The starting design is a nanobody modelled against a DUF4304 domain-containing protein from an uncultured Campylobacter species. Its CDR2 loop lies on a hydrophobic patch, while CDR1 and CDR3 hydrogen-bond to a nearby target strand.

Target: MKAKFDELIAQVKPLFKDNGFTKNGLNFYKNTPKFIYVVNLQKSSGNTAFETRFYVNCGIYGAFIDTATGKETVSKPKEYECHFRDRISSIIDSKAAYYEINENTDTAVPCKNLSSDLKAAFRFFDEIKTER

Starting nanobody: QVQLQESGGGLVQAGGSLRLSCAASAAISSFTSVGWYRQAPGKERAAAAAAIVLQFYFAADSVKGRFTISRDNAKNTVYLQMNSLKPEDTAVYYCAAQGGDPRYSKYWGQGTQVTVSS

In silico complex, binder last:
């Protein structure tokens, strides 16, 4: 089961890299002058050896926001440390609230679905405006 | 415990405008983000109207150019100005805020109904 999940990650990793993200565990970071964009793959606590359900969390971290409020900045923010965070399904026109694989899964199918959703999330990040 | 209360919903003719308010029981500056979400009839609560507090904002493609978020820190209130309303904007609108303990999900209001008639 871990092998199927790792295979899926390996298939989507090039898409992240091509869009300026670097991987650290299940967290992917894109640094820009103003923000760090975070994509986190969160495994469900109810997973078994035979089935993996996971969620995709999106976060936006602004070090200038922590500085302005007297907090220490973080260079690799966890998703829950972000100043905005939500499930990918809440911020894009995705029908899937979660992703699921099992031993019979052809990982190319969930890879295609996840890749489509990730591209939409990258557009969302690219369209973030500051001020007003 | 943070409480959010939406107001300003109602029935409006297509092409009209409404302003929603979200009154918070804590200072707006204590949140890292405040946003508006909506749930249309027969659908899951999903892709929200614009959300901004901390010097950035976004708007769903379906509402870009029509919805604007703003705030009044003295009143602990966030607003959603909705212009050029369409029947497909009919939904329950929810205010949601993030802040306080970073390990918890959003605080949610109870929702306010917006109905846009043709």
């Amino acid at each position: 089961m871990k092998a199927k999940f790792d295979e899926l990650i390996a298939q989507v990793k090039p898409l992240f890299k091509d869009n300026g993200f670097t991987k650290n565990g299940l967290n992917f970071y894109k640094n820009t002058p103003k923000f760090i964009y975070v994509v986190n793959l969160q495994k469900s606590s109810g997973n078994t050896a035979f089935e993996t359900r996971f969620y995709v969390n999106c976060g936006i971290y602004g070090a200038f926001i922590d500085t302005a409020t007297g907090k220490e900045t973080v260079s690799k923010p966890k998703e829950y440390e972000c100043h905005f965070r939500d499930r990918i399904s809440s911020i894009i026109d995705s029908k899937a609230a979660y992703y699921e694989i099992n031993e019979n899964t052809d990982t190319a199918v969930p890879c295609k679905n996840l890749s489509s959703d990730l591209k939409a999330a990258f557009r969302f990040f690219d369209e973030i405006k500051t001020e007003r | 415990q943070v409480q959010l209360q939406e107001s300003g919903g109602g029935l409006v003719q297509a092409g009209g405008s409404l302003r929603l308010s979200c009154a918070a029981s804590a200072a707006i500056s204590s949140f890292t983000s405040v946003g508006w979400y909506r749930q249309a009839p027969g659908k899951e609560r999903a892709a929200a109207a614009a959300a901004i507090v901390l010097q950035f904002y976004f708007a769903a493609d379906s509402v870009k150019g029509r919805f604007t978020i703003s705030r009044d820190n003295a009143k602990n209130t966030v607003y959603l100005q909705m212009n050029s309303l369409k029947p497909e904007d009919t939904a329950v609108y929810y205010c949601a805020a993030q802040g306080g303990d970073p390990r918890y999900s959003k605080y949610w209001g109870q929702g306010t109904q917006v109905t846009v008639s043709s």

The binder's Phe56 and Phe58 cover the patch, which includes target Phe35, Ile60, Phe84, Phe124 and Ile128. Binder Thr32 and Ser33 hold the backbone of target His83, and CDR3 gathers around target Arg85. Numbering is sequential along each chain, with no antibody scheme.

None of these binders has been made or tested, so every structure and binding effect is a prediction. Each variant is built on and compared with the best design so far, called the template.

## Variant 1

Q: What does P102L+Y104S do in CDR3?

A: Predicted binding is about the same. Leu102 only grazes target Tyr80, where proline packed, and Ser104 keeps the backbone hydrogen bond to target Arg85. Neither original ring seems essential here.

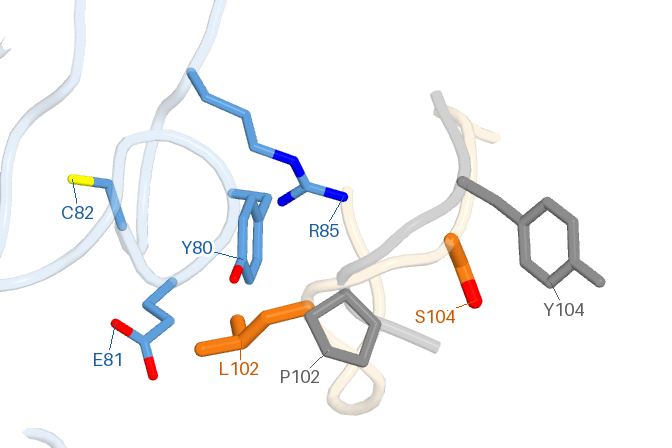
P102L+Y104S near target Tyr80 and Arg85, with old side chains gray, new ones orange and target residues blue. Dashes in these pictures mark polar contacts in a single prediction; the text follows the consensus of the predictions, so the two can differ.

## Variant 2

Q: How does Y57D+K106Y, spanning CDR2 and CDR3, fare?

A: It is predicted to impair binding. In the template, Tyr57 pairs backbones with target Lys129, and Lys106 bonds to the backbone of target Arg85. The variant cannot be placed reliably, leaving the cause unclear.

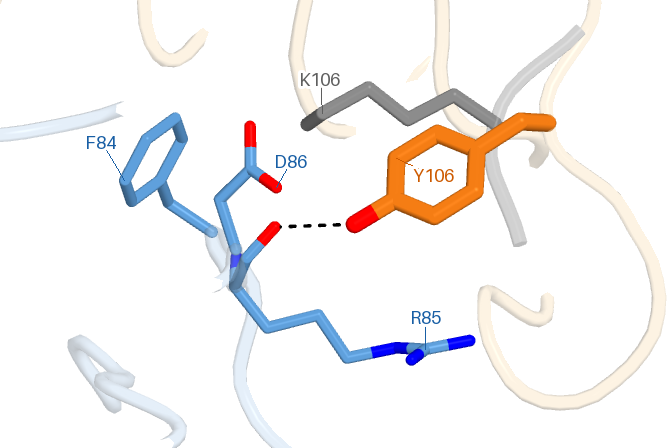
K106Y beside target Phe84, Arg85 and Asp86.

## Variant 3

Q: What about T32I+Y57T, in CDR1 and CDR2?

A: This is a predicted loss. Ile32 still rests on target His83 but, lacking a hydroxyl, drops the hydrogen bond. Thr57 keeps its backbone pairing with target Lys129. Binder Gln98 also loses its bond to target Arg85, suggesting a looser hold on the strand.

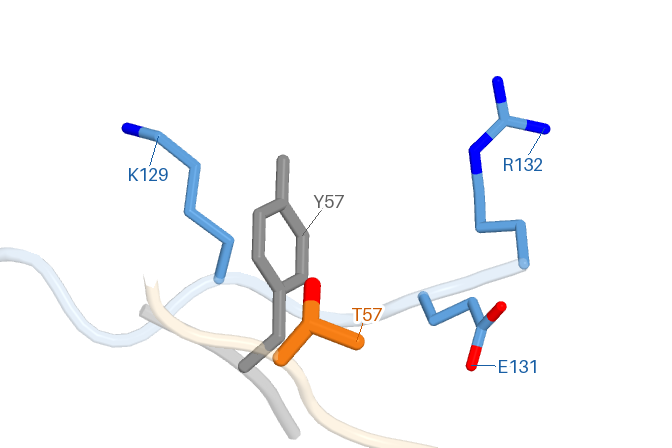
Y57T with target Lys129, Glu131 and Arg132.

## Variant 4

Q: What happens with T32L+F56G, in the same loops?

A: Binding is predicted to suffer. Leu32 trades its hydrogen bond for wider packing on target Ile65, His83 and Phe84. Glycine cannot replace the ring that covered target Phe35, Ile60 and Ile128. The pose shifts and both neighboring binder residues lose their backbone pairing, so Phe56 may brace the loop.

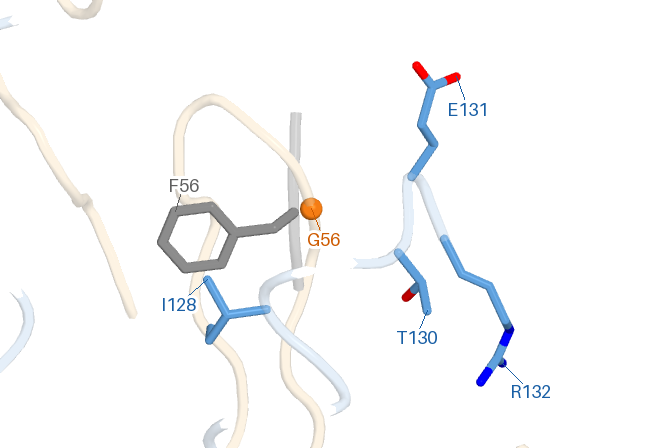
F56G near target Ile128 and Thr130, with the old binder laid onto the new pose.

## Variant 5

Q: Does Q55L+S105D change anything?

A: Predicted binding holds level, although the pose moves. In CDR2, Leu55 meets target Phe84 instead of Phe64 and Glu131, while Asp105 in CDR3 finds no lasting partner. New packing by binder Ile52 and Tyr57 may offset lost hydrogen bonds.

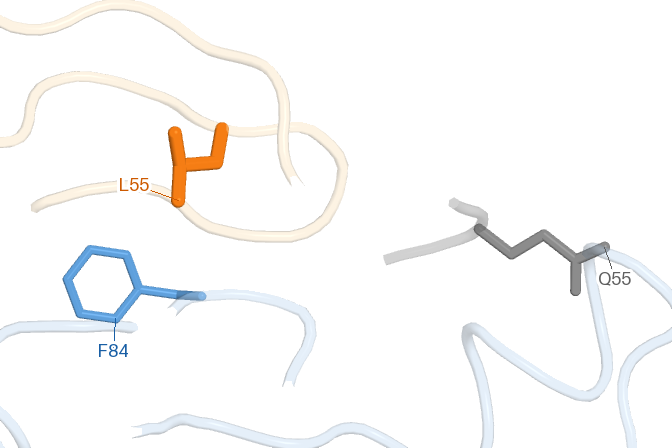
Q55L beside target Phe84, with the old binder overlaid on the new pose.

## Variant 6

Q: What comes of shrinking two CDR2 residues with Q55G+Y57S?

A: There is little predicted change. Gly55 gives up packing on target Phe64 but keeps the backbone bond to Glu131, which needs no side chain. Ser57 merely brushes target Lys129, so the tyrosine appears dispensable in this setting.

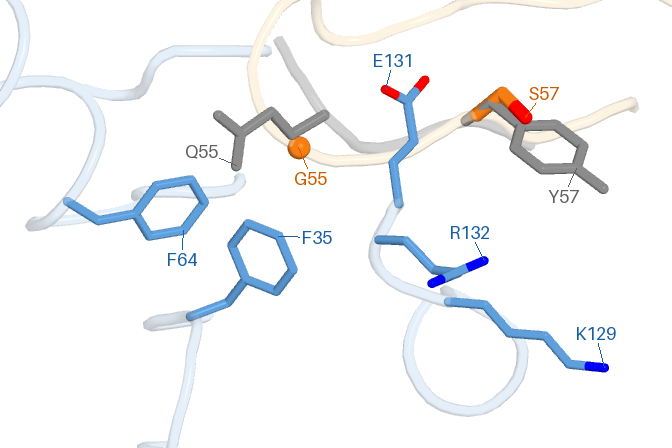
Q55G+Y57S near target Phe64, Lys129 and Glu131.

## Variant 7

Q: How does S33I+K106A, in CDR1 and CDR3, compare?

A: It brings a large predicted loss, with no dependable pose. Ser33 and Lys106 bond to the target backbone at His83 and Arg85 in the template. Neither replacement side chain can hydrogen-bond, which may unseat both loops.

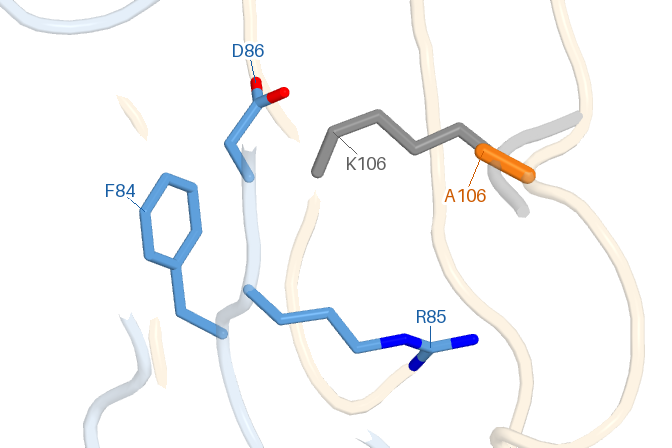
K106A near target Arg85 and Asp86, with the variant laid onto the template's pose.

## Variant 8

Q: What do two phenylalanines, L54F+Y104F, do?

A: They are predicted to improve binding greatly, and this becomes the template. Position 54 in CDR2 has no persistent contact before or after, and Phe104 in CDR3 retains the backbone bond to target Arg85. Binder Phe56 picks up target Phe64, but the contacts hardly explain so large a gain.

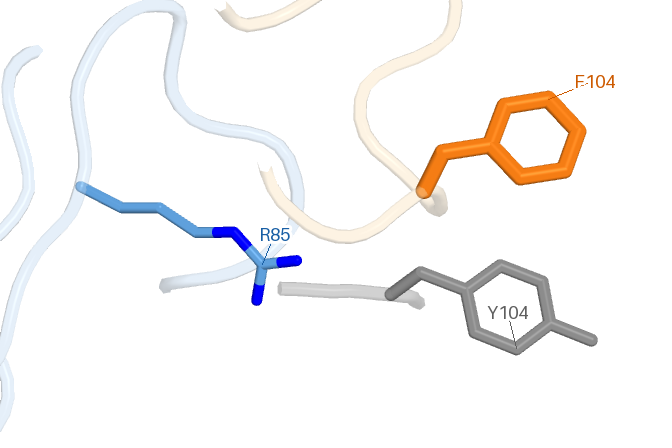
Y104F beside target Arg85.

## Variant 9

Q: Where does Y57T+G100L take the new template?

A: To a predicted loss. Thr57 gives up the backbone pairing with target Lys129 and the packing along Thr130 to Arg132. In CDR3, Leu100 loses glycine's backbone bond to target Lys71. The pose shifts, and both new side chains make only glancing contact.

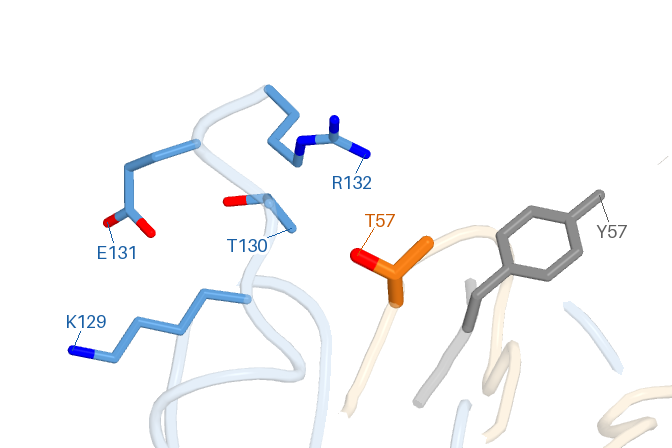
Y57T alongside target Lys129 through Arg132.

## Variant 10

Q: What is the effect of A51I+F56Y in CDR2?

A: A predicted gain makes this the next template. Ile51 reaches target Phe84 and Phe124, where alanine had no steady contact, plausibly filling hydrophobic space. Tyr56 keeps target Lys34, Phe35 and Phe64 while exchanging Ile128 and Thr130 for Glu127. The shifted pose also gives framework Lys43 a salt bridge to target Asp93. Neither edit can be credited alone.

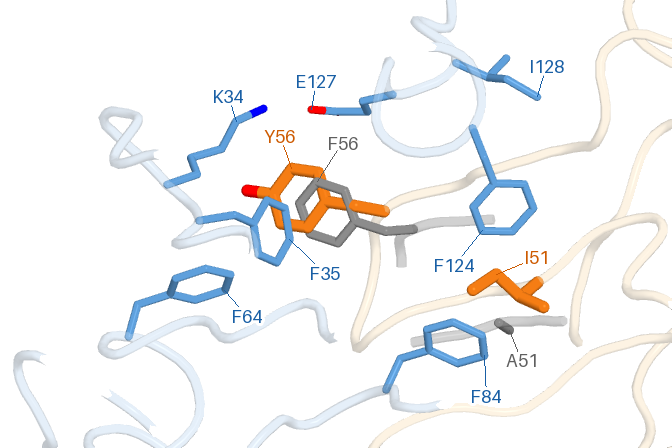
A51I+F56Y among target Phe35, Phe64, Phe84, Phe124 and Glu127.

## Variant 11

Q: How about F58Y+P102L, in CDR2 and CDR3?

A: The pair is predicted to impair binding severely. Phe58 nestles among target Phe35, Tyr37, Ile60, Phe124 and Phe125. In a shifted pose, Tyr58 keeps only Phe124 and bonds to the backbone of target Ile91, hinting that a hydroxyl suits this greasy pocket poorly. Leu102 also loses proline's contacts with target Tyr80, Glu81 and Arg85.

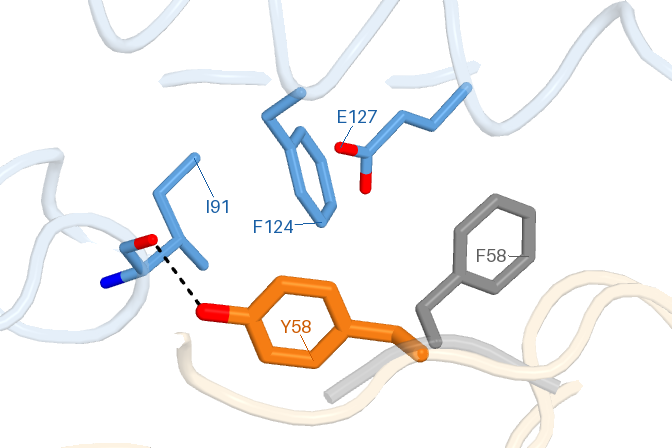
F58Y near target Ile91 and Phe124, with the old binder laid onto the new pose.

## Variant 12

Q: What follows from I51V+P102T?

A: Predicted binding falls. Val51 still touches target Phe84 and Phe124, whereas Thr102 lets go of target Tyr80, Glu81 and Arg85. Proline's rigidity may matter more in this pose than at the start, though the smaller valine could also contribute.

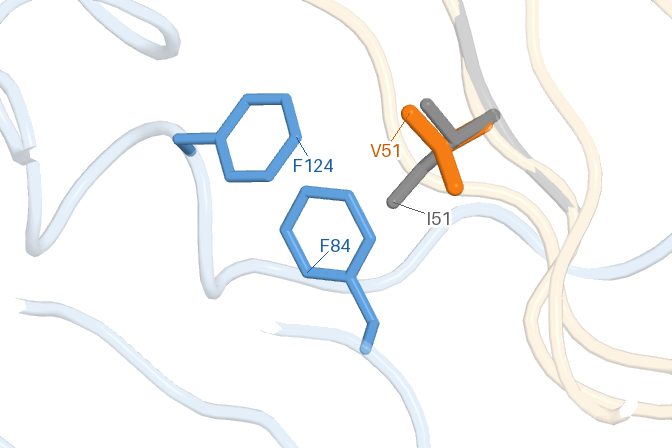
I51V against target Phe84 and Phe124.

## Variant 13

Q: What if F54A+Y57M replaces two CDR2 rings?

A: It is predicted to improve binding, and both edits join the template. By now Phe54 lies on target Phe64 and Ile65, and alanine keeps both contacts. Met57 preserves the backbone pairing, now with target Ile128, and packs against that residue instead of Thr130. Binder Gln55 gains backbone bonds to target Thr130, so slimmer side chains may let the loop settle closer.

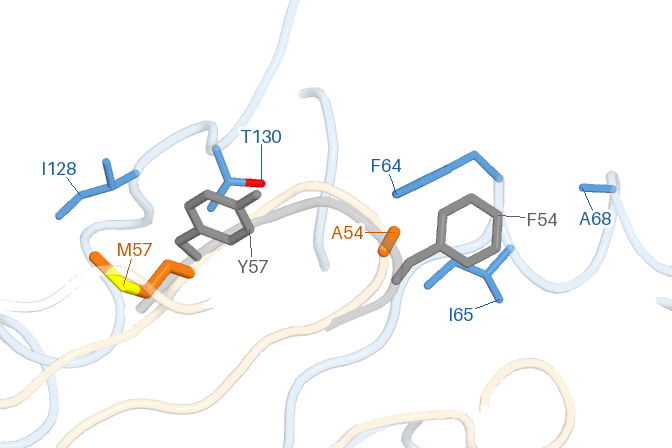
F54A+Y57M with target Phe64, Ile65, Ile128 and Thr130.

## Variant 14

Q: How does the template respond to S33T+Y56P?

A: With a large predicted loss. Thr33 retains serine's contacts with target His83 and Phe84. Pro56 abandons target Lys34, Phe35, Glu127 and Lys129 for Ile128, and the pose moves. Losing the aromatic ring while constraining the backbone is the likelier cause.

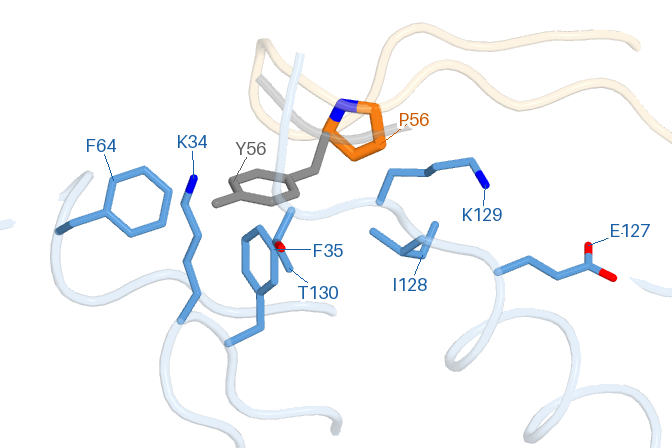
Y56P among target Lys34, Phe35, Glu127 and Ile128.

## Variant 15

Q: What do two lysines, S33K+M57K, bring?

A: Predicted binding drops sharply, and no reliable pose emerges. The template's Ser33 and Met57 lie against target Phe84 and Ile128, nonpolar neighbors that probably accommodate long, charged side chains badly.

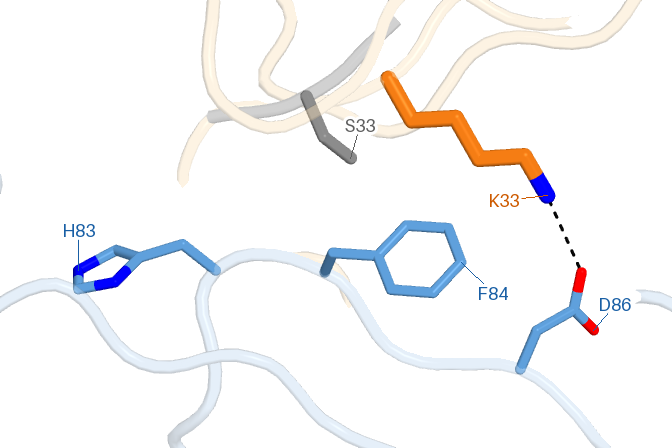
S33K near target His83, Phe84 and Asp86.

## Variant 16

Q: And F58L+A59G, side by side in CDR2?

A: These edits are predicted to impair binding greatly. Leu58 holds target Ile60 and Phe124 and adds Ile128, but loses the rings of Phe35, Tyr37 and Phe125 as the pose shifts. Position 59 only skims the target either way. The pocket seems to prefer a full phenyl ring, although glycine may also loosen the loop.

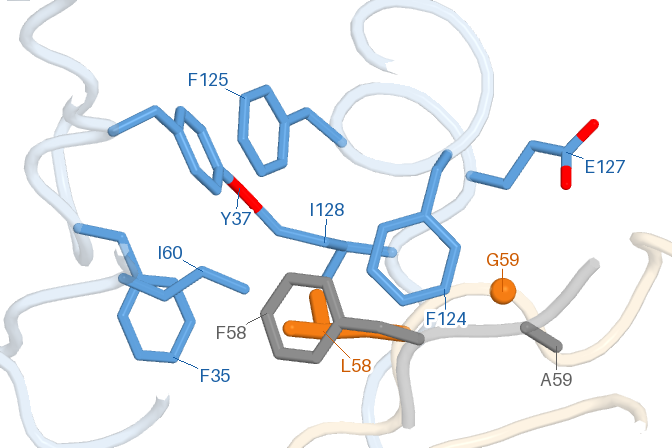
F58L+A59G with target Phe35, Tyr37, Ile60, Phe124 and Phe125.

## Variant 17

Q: What does S33D+A54Q do?

A: The predicted loss is large. Asp33 stays on target Phe84 but loses the bond to the His83 backbone, perhaps because a carboxylate cannot donate as serine does. Gln54 keeps target Ile65 but leaves Phe64. The binder shifts, breaking its salt bridge to target Asp93.

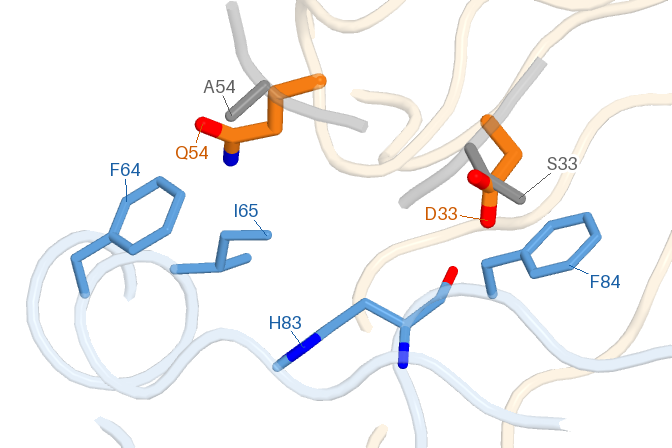
S33D+A54Q near target Phe64, Ile65, His83 and Phe84.

## What this target wants

The best design is variant 13, carrying A51I+L54A+F56Y+Y57M+Y104F relative to the start. Its interface is confidently modelled, and its predicted binding is far better.

Final nanobody: QVQLQESGGGLVQAGGSLRLSCAASAAISSFTSVGWYRQAPGKERAAAAAIIVAQYMFAADSVKGRFTISRDNAKNTVYLQMNSLKPEDTAVYYCAAQGGDPRFSKYWGQGTQVTVSS

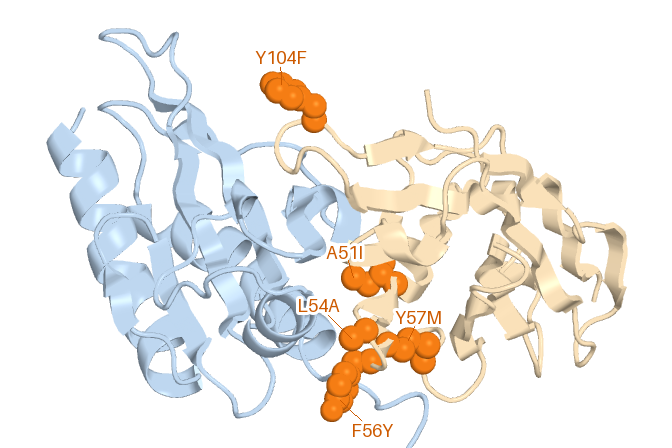
The final complex, with the target pale blue, the binder pale orange and side chains that differ from the start as orange spheres.

The predictions favor a largely hydrophobic CDR2: Phe58 in the aromatic pocket, an aromatic residue at 56 against target Phe35, and isoleucine at 51 on target Phe84 and Phe124. Alanine suffices at 54, alongside a flexible methionine at 57, while the backbones of 55 and 57 pair with target Thr130 and Ile128.

Around that core, they favor polar anchors. Binder Thr32 and Ser33 bond to target His83, Gln98 and Pro102 hold target Arg85, and binder Lys43, Asp61 and Lys106 form salt bridges with target Asp93, Arg123 and Asp86, respectively.

Because edits come in pairs, lessons about single positions remain inferences. Still, the predictions argue against replacing the binder's Ser33, Phe58 or Lys106, and against a hydrophobic residue at 32, glycine or proline at 56, and threonine or a charge at 57.